# A nanobody against a DUF3617 family protein

## The starting design

The target is a DUF3617 family protein from a Verrucomicrobiota bacterium, possibly a single domain of it. The binder is a 119-residue nanobody, numbered sequentially rather than by an antibody scheme. Every structure and effect here is computed, and none rests on a binding measurement.

Target sequence: MNLNPGYIWKRGWAVLVLCMLALGSASARAGDFKFEAQLVWATDDEKSPDNKHKPVDEETRKVFENLPLKWKHFFEVKRETSTVSKGGSKKMAMSERCSIEIRHIEGQKFEVTLFGSKDKVCSKQTQTLEKGKSLVVGGNAPNKTAWLVVLKRIE

Starting nanobody: QVQLVESGGGLVQAGGSLRLSCTASGRTISTFSVAWFRQAPGKEREFLATVYGGDGSTYYMDSVKGRFTISRDKGKNTVYLQMDSLKPEDTAVYYCTAADEGEYINVYWGQGTQVTVSS

Folding the sequences together gives this model.
């Protein structure tokens, strides 16, 4: 019997997943917030050990030059964009070991949570992020390097 | 959660002095690296000086070296910027920023304090 409960459940789950994915992937609406998250490798070496990592662009370089951080060179690993609804939240996987969650509190105030491996909460901060503003969080890595997430509000 | 508040700004005549304070609440910032910046109207934000959390070493931009001194008072959870021999060109909003570079990296900003230097 090809129409056993397992098949019906799979079809029902597939429809529910598609509906949930469609709702979750809905375009930004008026009053929604748009963010760009950039995963960055920080080091004192002039060249990245991984040739697929490019130096950060000029805008991002200025963000780091204006911070009291100890590293001299920064390489872009990944860039992701996401939308957060008013009163809502969104979690972005930046790597296998790094995720960032943005939760809207009120007005232009957001709670940003950095997760490490197995969803360990590594840091959490609440800040006002106006359009065009960035916040930086991250963690130390071996050989006096670091991984940083630059979170910029673009809308 | 760390909140930074700058204070000590105001009006001063050229040649005068001011001491700015960056005071933290919520957590101690005694091990954070703390920097001072300024922004004049219509200008980009300018880095001035840093005190590093590790060894407490300092760094100054040439434009303020010898006139400005950054220092830390761990007991008051405060970092100071002593500004001497002030010039009209030093007129700006002054901001502090603090970076927690311990196990995890977090960066915090204050809201700024106005410094006006009259000729």
């Amino acid at each position: 019997m090809n129409l056993n409960p397992g098949y019906i459940w799979k079809r029902g789950w597939a429809v529910l997943v598609l509906c949930m994915l469609a709702l979750g992937s809905a375009s930004a609406r008026a009053g929604d917030f748009k963010f760009e998250a950039q995963l960055v490798w920080a080091t004192d070496d002039e060249k990245s050990p991984d040739n697929k990592h490019k130096p950060v662009d000029e805008e991002t370089r200025k963000v780091f030059e204006n911070l009291p951080l100890k590293w001299k060179h920064f390489f872009e690993v990944k860039r992701e964009t996401s939308t957060v609804s008013k009163g809502g939240s969104k979690k972005m996987a930046m790597s296998e070991r790094c995720s960032i969650e943005i939760r809207h509190i009120e007005g232009q105030k957001f709670e940003v949570t950095l997760f490490g491996s197995k969803d360990k909460v590594c840091s959490k901060q609440t800040q006002t992020l106006e359009k065009g503003k960035s916040l930086v969080v991250g963690g130390n890595a071996p050989n006096k390097t670091a991984w940083l997430v630059v979170l910029k509000r673009i809308e | 959660q760390v909140q930074l508040v700058e204070s000590g700004g105001g009006l001063v005549q050229a040649g005068g002095s001011l001491r700015l304070s960056c005071t933290a609440s919520g957590r101690t910032i005694s091990t954070f690296s703390v920097a001072w910046f300024r922004q004049a109207p219509g200008k980009e934000r300018e880095f001035l000086a840093t005190v590093y959390g590790g060894d407490g070493s300092t760094y100054y931009m040439d434009s303020v070296k010898g006139r400005f001194t950054i220092s830390r008072d761990k007991g008051k959870n405060t970092v100071y910027l002593q500004m001497d021999s002030l010039k009209p060109e030093d007129t700006a909003v002054y901001y502090c920023t603090a970076a927690d570079e311990g196990e995890y990296i977090n960066v915090y900003w204050g809201q700024g304090t106005q410094v006006t230097v009259s000729s």

The nanobody's CDR3 runs along a target strand, where I105 and V107 form backbone hydrogen bonds with target G138 and V136. Binder Y104, N106 and Y108 reach another strand, spanning target K120 to Q125. Nearby, a target helix ends in a loop, P68 to W71. Binder S33, A35, T50 and A99 gather around its P68, while binder E101 lies against L69 and K70. From the framework, E44 forms a salt bridge with target K62.

Each step makes a swap in the baseline, the best design so far. Swapped residues always belong to the binder.

## Contacts with target P68 and Q125

Step 1 is A99L, and predicted affinity is lower. The CDR3 alanine rests against target P68, whereas the leucine variant has no reliable pose. There may be too little room for a longer, branched side chain. A99 stays.

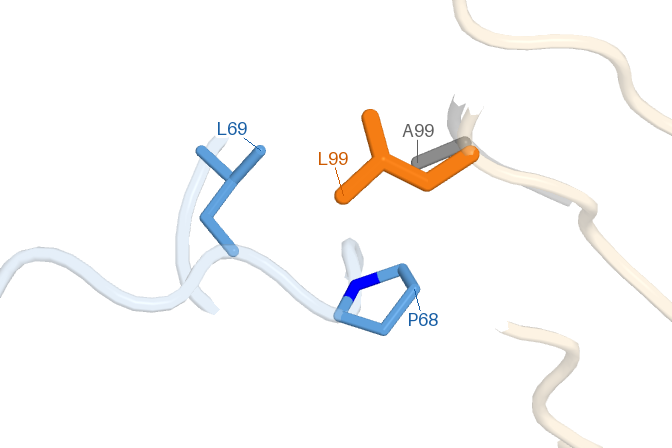
A99L beside target P68 and L69, with the old side chain gray, the new one orange and target residues blue, as in all close-ups. In every panel, a dashed line is a polar contact in that particular model; some don't hold up in repeat predictions, and the text doesn't count them.

With S33D in step 2, predicted binding is greatly reduced. This CDR1 serine also touches target P68, and with aspartate the complex cannot be modelled with confidence. A carboxylate is costly to strip of water, and a proline ring probably offers little in return. Serine is retained.

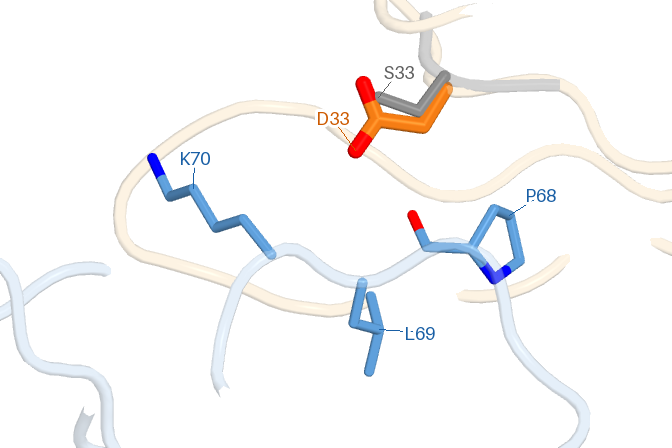
S33D, laid onto the baseline pose, near target P68, L69 and K70.

Step 3, Y108D, gives much lower predicted affinity. Tyrosine lies against target Q125, while the variant finds no dependable placement. A short, charged side chain presumably cannot replace the ring's broad surface, so Y108 remains.

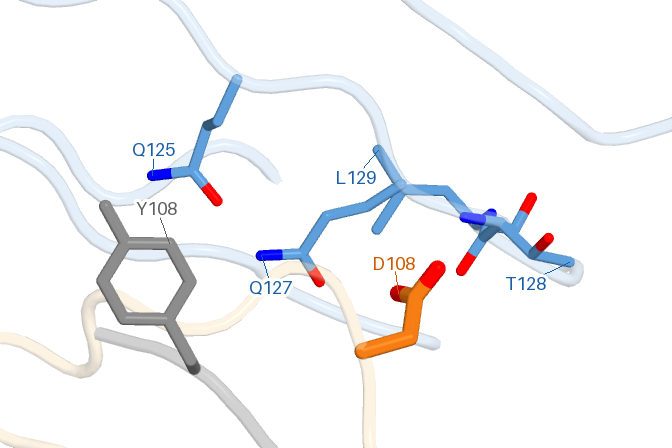
Y108D, laid onto the baseline pose, with target Q125, Q127, T128 and L129.

## CDR2

Step 4 brings Y52K, and predicted binding is improved. Neither tyrosine nor lysine touches the target consistently in this comparison, and binder Q1 even loses its hydrogen bond to the backbone of target T126. The contacts do not explain the gain. Y52K enters the baseline.

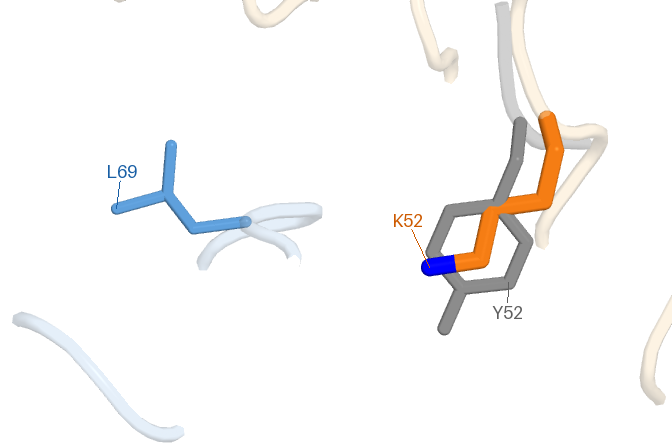
Y52K shown with target L69.

## CDR3 along the target's strands and loop

For N106Y, step 5, predicted affinity is far lower. Asparagine's compact amide hydrogen-bonds to target S123 and Q125, but the tyrosine variant has no trustworthy pose. A bulky ring is probably unable to reproduce that short-range polar fit. N106 is kept.

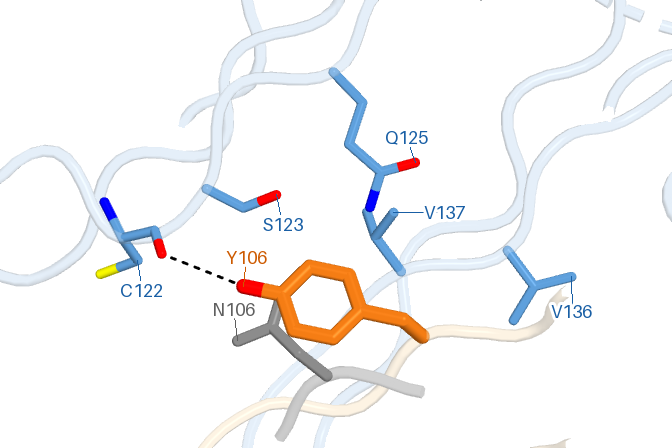
N106Y among target C122, S123, Q125, V136 and V137.

Step 6 tries Y104F, and predicted binding is reduced. Both rings sit against target C122, and only the hydroxyl is removed. That group bonds to target K120 in the starting design, but the bond is not evident in the current baseline, so its loss is an uncertain explanation. Tyrosine stays.

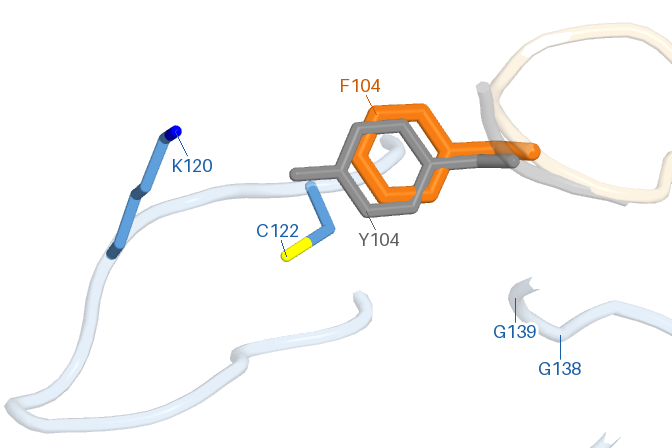
Y104F near target K120, C122, G138 and G139.

E101Q, in step 7, makes predicted affinity much higher. Glutamate lies against target L69 and K70 and hydrogen-bonds to the K70 backbone. Glutamine preserves these contacts, adds a hydrogen bond to the backbone of target P68, and also bonds to K70 through its own backbone. Elsewhere, binder Q1 regains its bond to target T126 and settles against Q125 and T126.

The likely lesson concerns donors. A charged glutamate side chain only accepts hydrogen bonds, whereas glutamine, with nearly the same shape, can also donate to backbone carbonyls. The baseline now carries Y52K+E101Q.

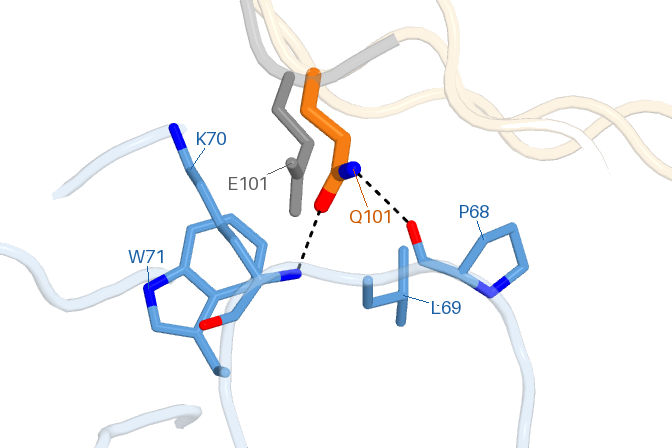
E101Q beside target P68, L69, K70 and W71.

Step 8 is Y104M, for which predicted affinity is lower. Methionine keeps the contact with target C122 and also reaches G139, so touching more residues is no guarantee of a better design. A flexible chain may fit this surface less well than tyrosine's rigid ring. The swap is dropped.

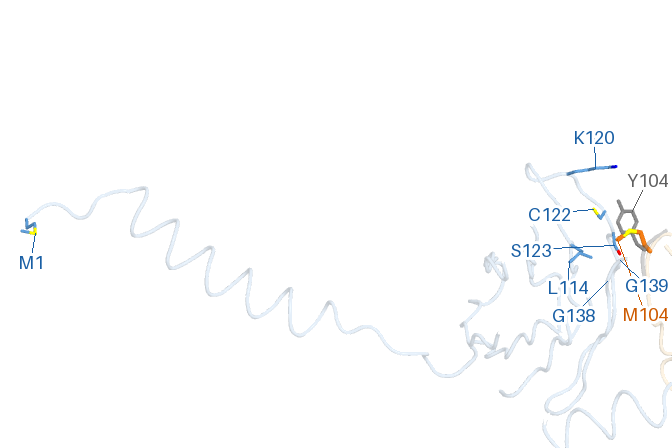
Y104M with target K120, C122, S123, G138 and G139.

After Q101V in step 9, predicted binding is sharply reduced. Glutamine's hydrogen bonds to target P68 and K70 disappear, and valine touches only W71. The pose shifts, bringing binder T97 onto target P68 and taking binder F47 off target N66. Valine is short and nonpolar, which supports the idea that this site needs a long side chain able to bond to the loop. Q101 stays.

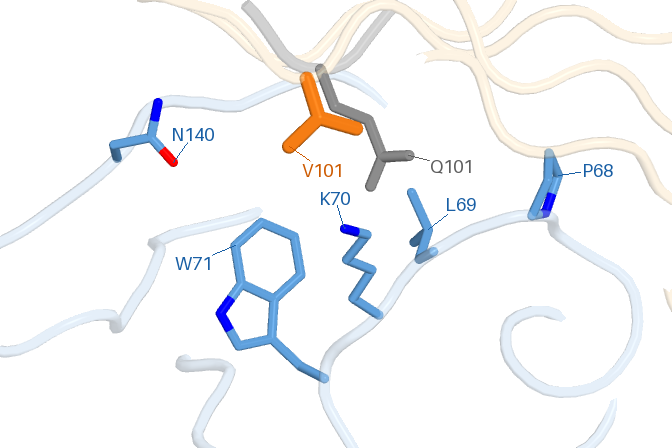
Q101V with target P68, L69, K70, W71 and N140.

Step 10 introduces A99W, and predicted affinity is much lower. Alanine's contact with target P68 gives way to a complex whose arrangement is uncertain. Together with leucine, tryptophan suggests a tight space that penalizes added bulk. Alanine is retained.

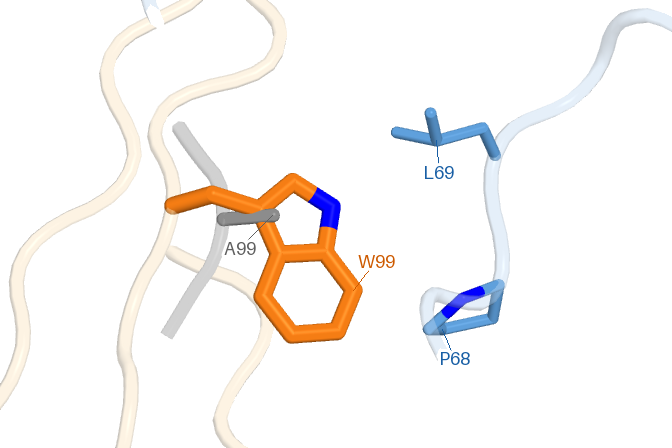
A99W next to target P68 and L69.

With I105P, step 11, predicted binding is heavily reduced. Isoleucine nestles among target W71, G138, G139 and L148 while pairing with the G138 backbone. The proline variant yields no reliable pose. Proline has no backbone NH and bends extended chains, so it probably disrupts both the pairing and the nonpolar packing. I105 remains.

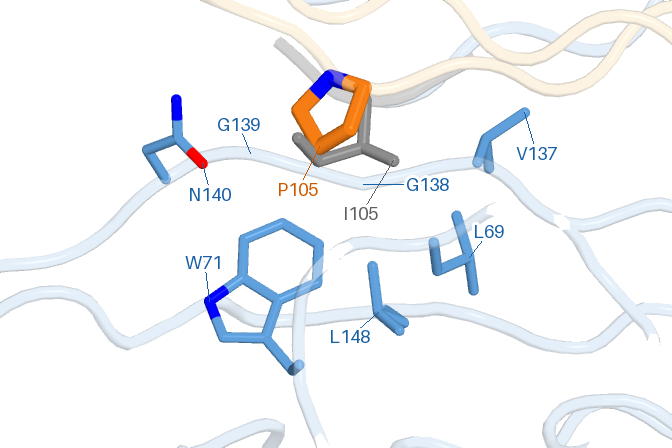
I105P among target L69, W71, V137, G138, G139, N140 and L148.

Step 12, V107P, leaves predicted affinity far lower. Valine contacts target L67 and V136 and pairs with the V136 backbone, but with proline the nanobody cannot be placed confidently. As at position 105, the likely cause is a backbone unfit for strand pairing. The baseline is unchanged.

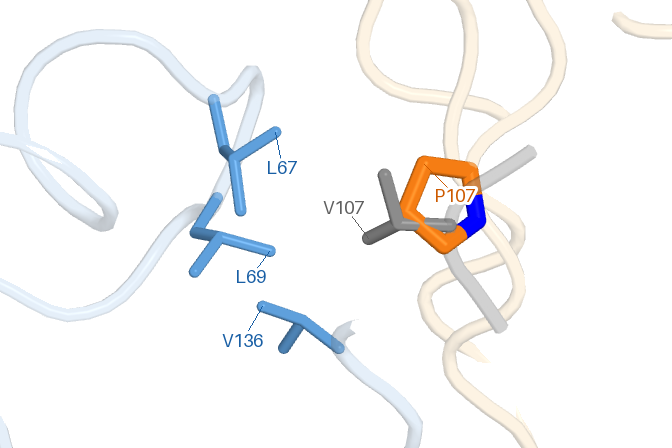
V107P beside target L67, L69 and V136.

## Around target L67 and P68

Step 13 makes A35V, and predicted binding is reduced. Both CDR1 side chains touch target P68, but with valine, binder Q101 no longer packs against target K70. The extra bulk may nudge the loop away from Q101. A35 stays.

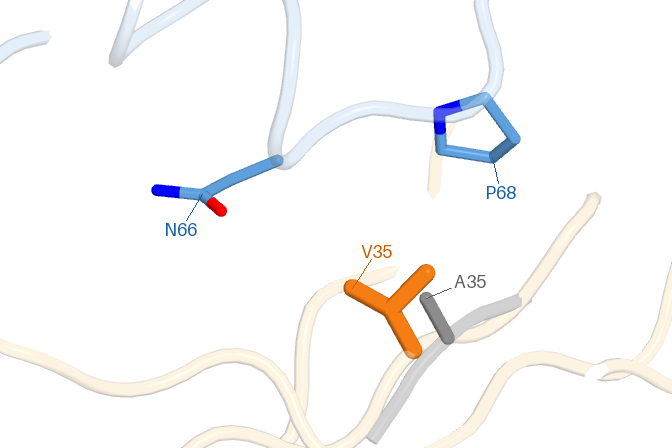
A35V near target N66 and P68.

For V107I in step 14, predicted affinity is higher. Isoleucine retains valine's contacts with target L67 and V136, including the backbone pairing, and extends to F64 and L69. Its additional carbon appears to fill a hydrophobic pocket more completely.

The surrounding interface adjusts too. Binder V2 gains a backbone hydrogen bond to target Q127, and binder R45 forms a salt bridge with target E59. Binder F37 moves from target N66 to V63, while binder S33 and A35 leave target P68. The baseline becomes Y52K+E101Q+V107I.

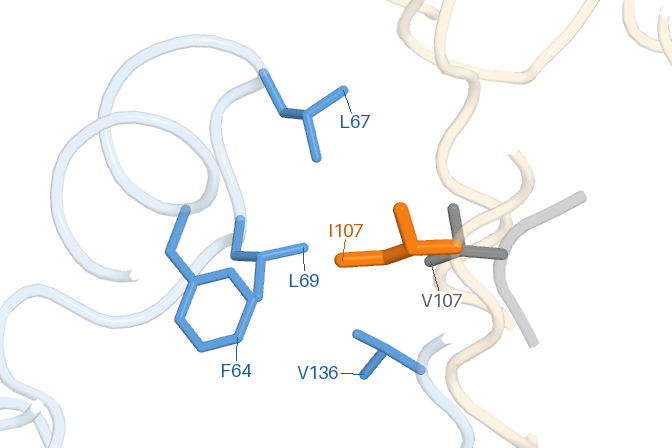
V107I among target F64, L67, L69 and V136.

Step 15 is T97F, and predicted binding is greatly reduced. Threonine touches target L67, and phenylalanine reaches P68 as well. Binder S33 and A35 return to P68, and binder F37 trades target V63 for L67. However, binder V2 and Q3 lose their hydrogen bonds to target Q127 and T126. The ring may act as a wedge, gaining local contact at the expense of the wider fit. T97 is kept.

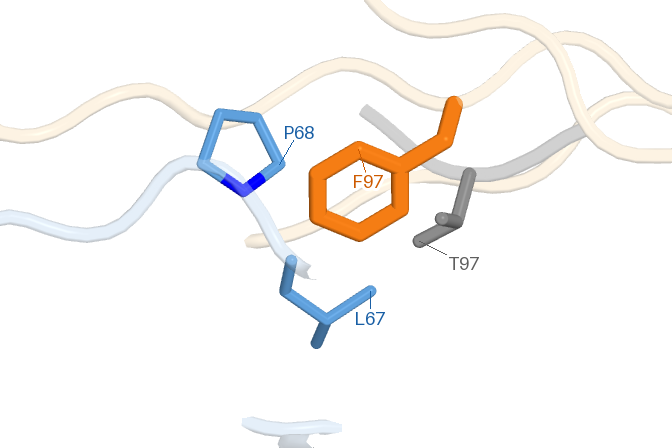
T97F beside target L67 and P68.

## CDR3 at target C122 and the helix end

With Y104R in step 16, predicted affinity is much lower. Arginine touches target C122 just as tyrosine does, so the contacts alone do not explain the drop. A positive charge near target K120 may contribute. Since phenylalanine and methionine also fall short, the site seems to prefer ring and hydroxyl together. Y104 stays.

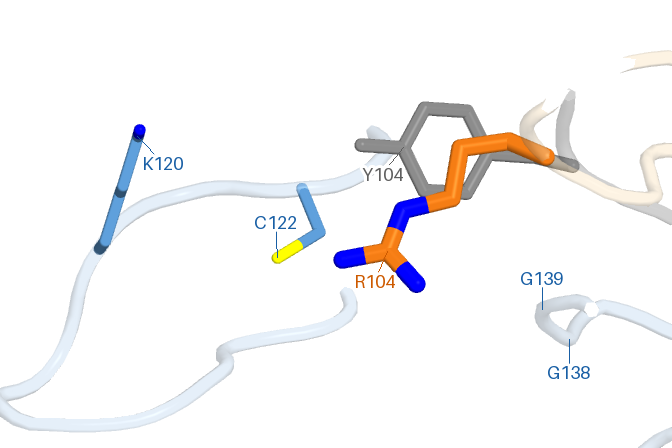
Y104R with target K120, C122, G138 and G139.

Step 17, T97L, strongly reduces predicted binding. Like phenylalanine, leucine adds target P68 to the L67 contact and brings binder S33 and A35 back to P68. Binder V2 and Q3 again lose their hydrogen bonds, and binder F37 slips from target V63 to N66. Similar results from aromatic and aliphatic side chains point to size, though loss of threonine's hydroxyl could also matter. The swap is discarded.

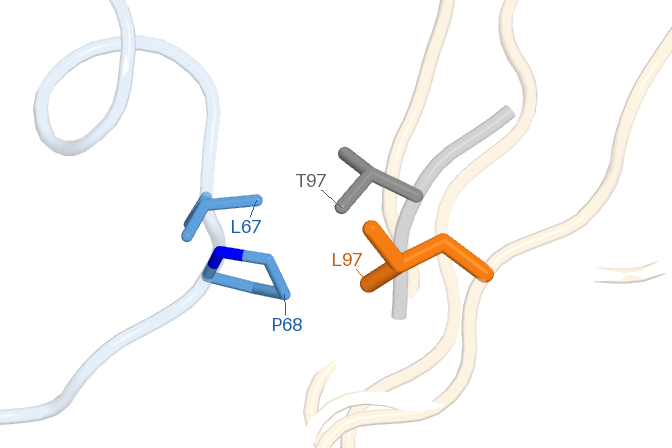
T97L beside target L67 and P68.

Step 18 tries I107Y, and predicted affinity is far lower. Isoleucine fits among target F64, L67, L69 and V136, whereas tyrosine gives no credible pose. A pocket that accepts an extra carbon is probably too small and too nonpolar for a phenol ring. I107 remains.

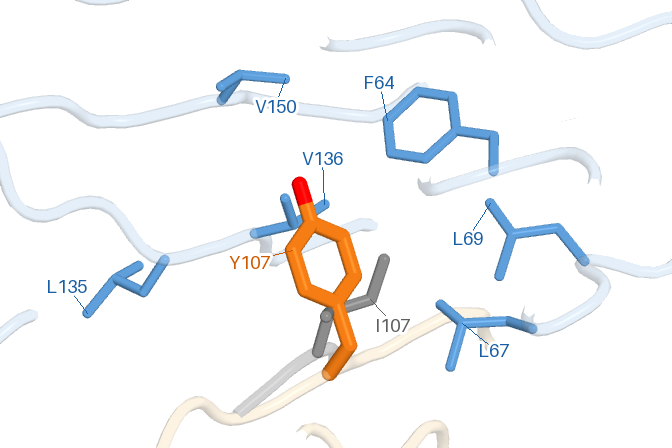
I107Y, laid onto the baseline pose, with target F64, L67, L69, L135, V136 and V150.

## The resulting interface

The best design is Y52K+E101Q+V107I. Its interface is modelled with confidence, and its predicted affinity is much higher than the starting design's.

Final nanobody: QVQLVESGGGLVQAGGSLRLSCTASGRTISTFSVAWFRQAPGKEREFLATVKGGDGSTYYMDSVKGRFTISRDKGKNTVYLQMDSLKPEDTAVYYCTAADQGEYINIYWGQGTQVTVSS

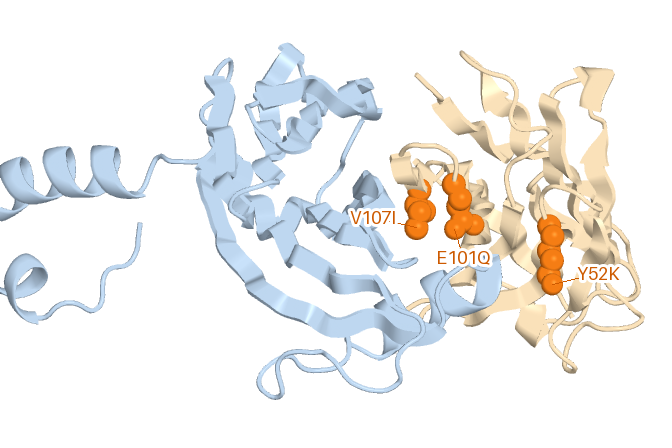
The whole final complex, with the target pale blue, the binder pale orange and the side chains that differ from the start as orange spheres.

## What this target wants from a binder

The predictions favor a CDR3 that pairs with the target backbone at V136 and G138. Isoleucine suits both binder positions involved, with I105 against target W71 and L148, and I107 in the pocket of target F64, L67, L69 and V136. Avoid proline at either position and tyrosine at 107.

For polar contacts, the models prefer glutamine at binder 101, bonding to the backbone of target P68 and K70, and asparagine at 106, bonding to target Q125. They also favor keeping tyrosine at 104 and 108, against target C122 and Q125. Avoid valine at 101, arginine at 104, tyrosine at 106 and aspartate at 108.

Near target L67 and P68, the predictions favor small binder residues: S33, A35, T97 and A99. Avoid aspartate at 33 and added bulk at the others. Lysine is preferred to tyrosine at binder 52 and touches target P68 in the final model, although the reason for its advantage remains unclear.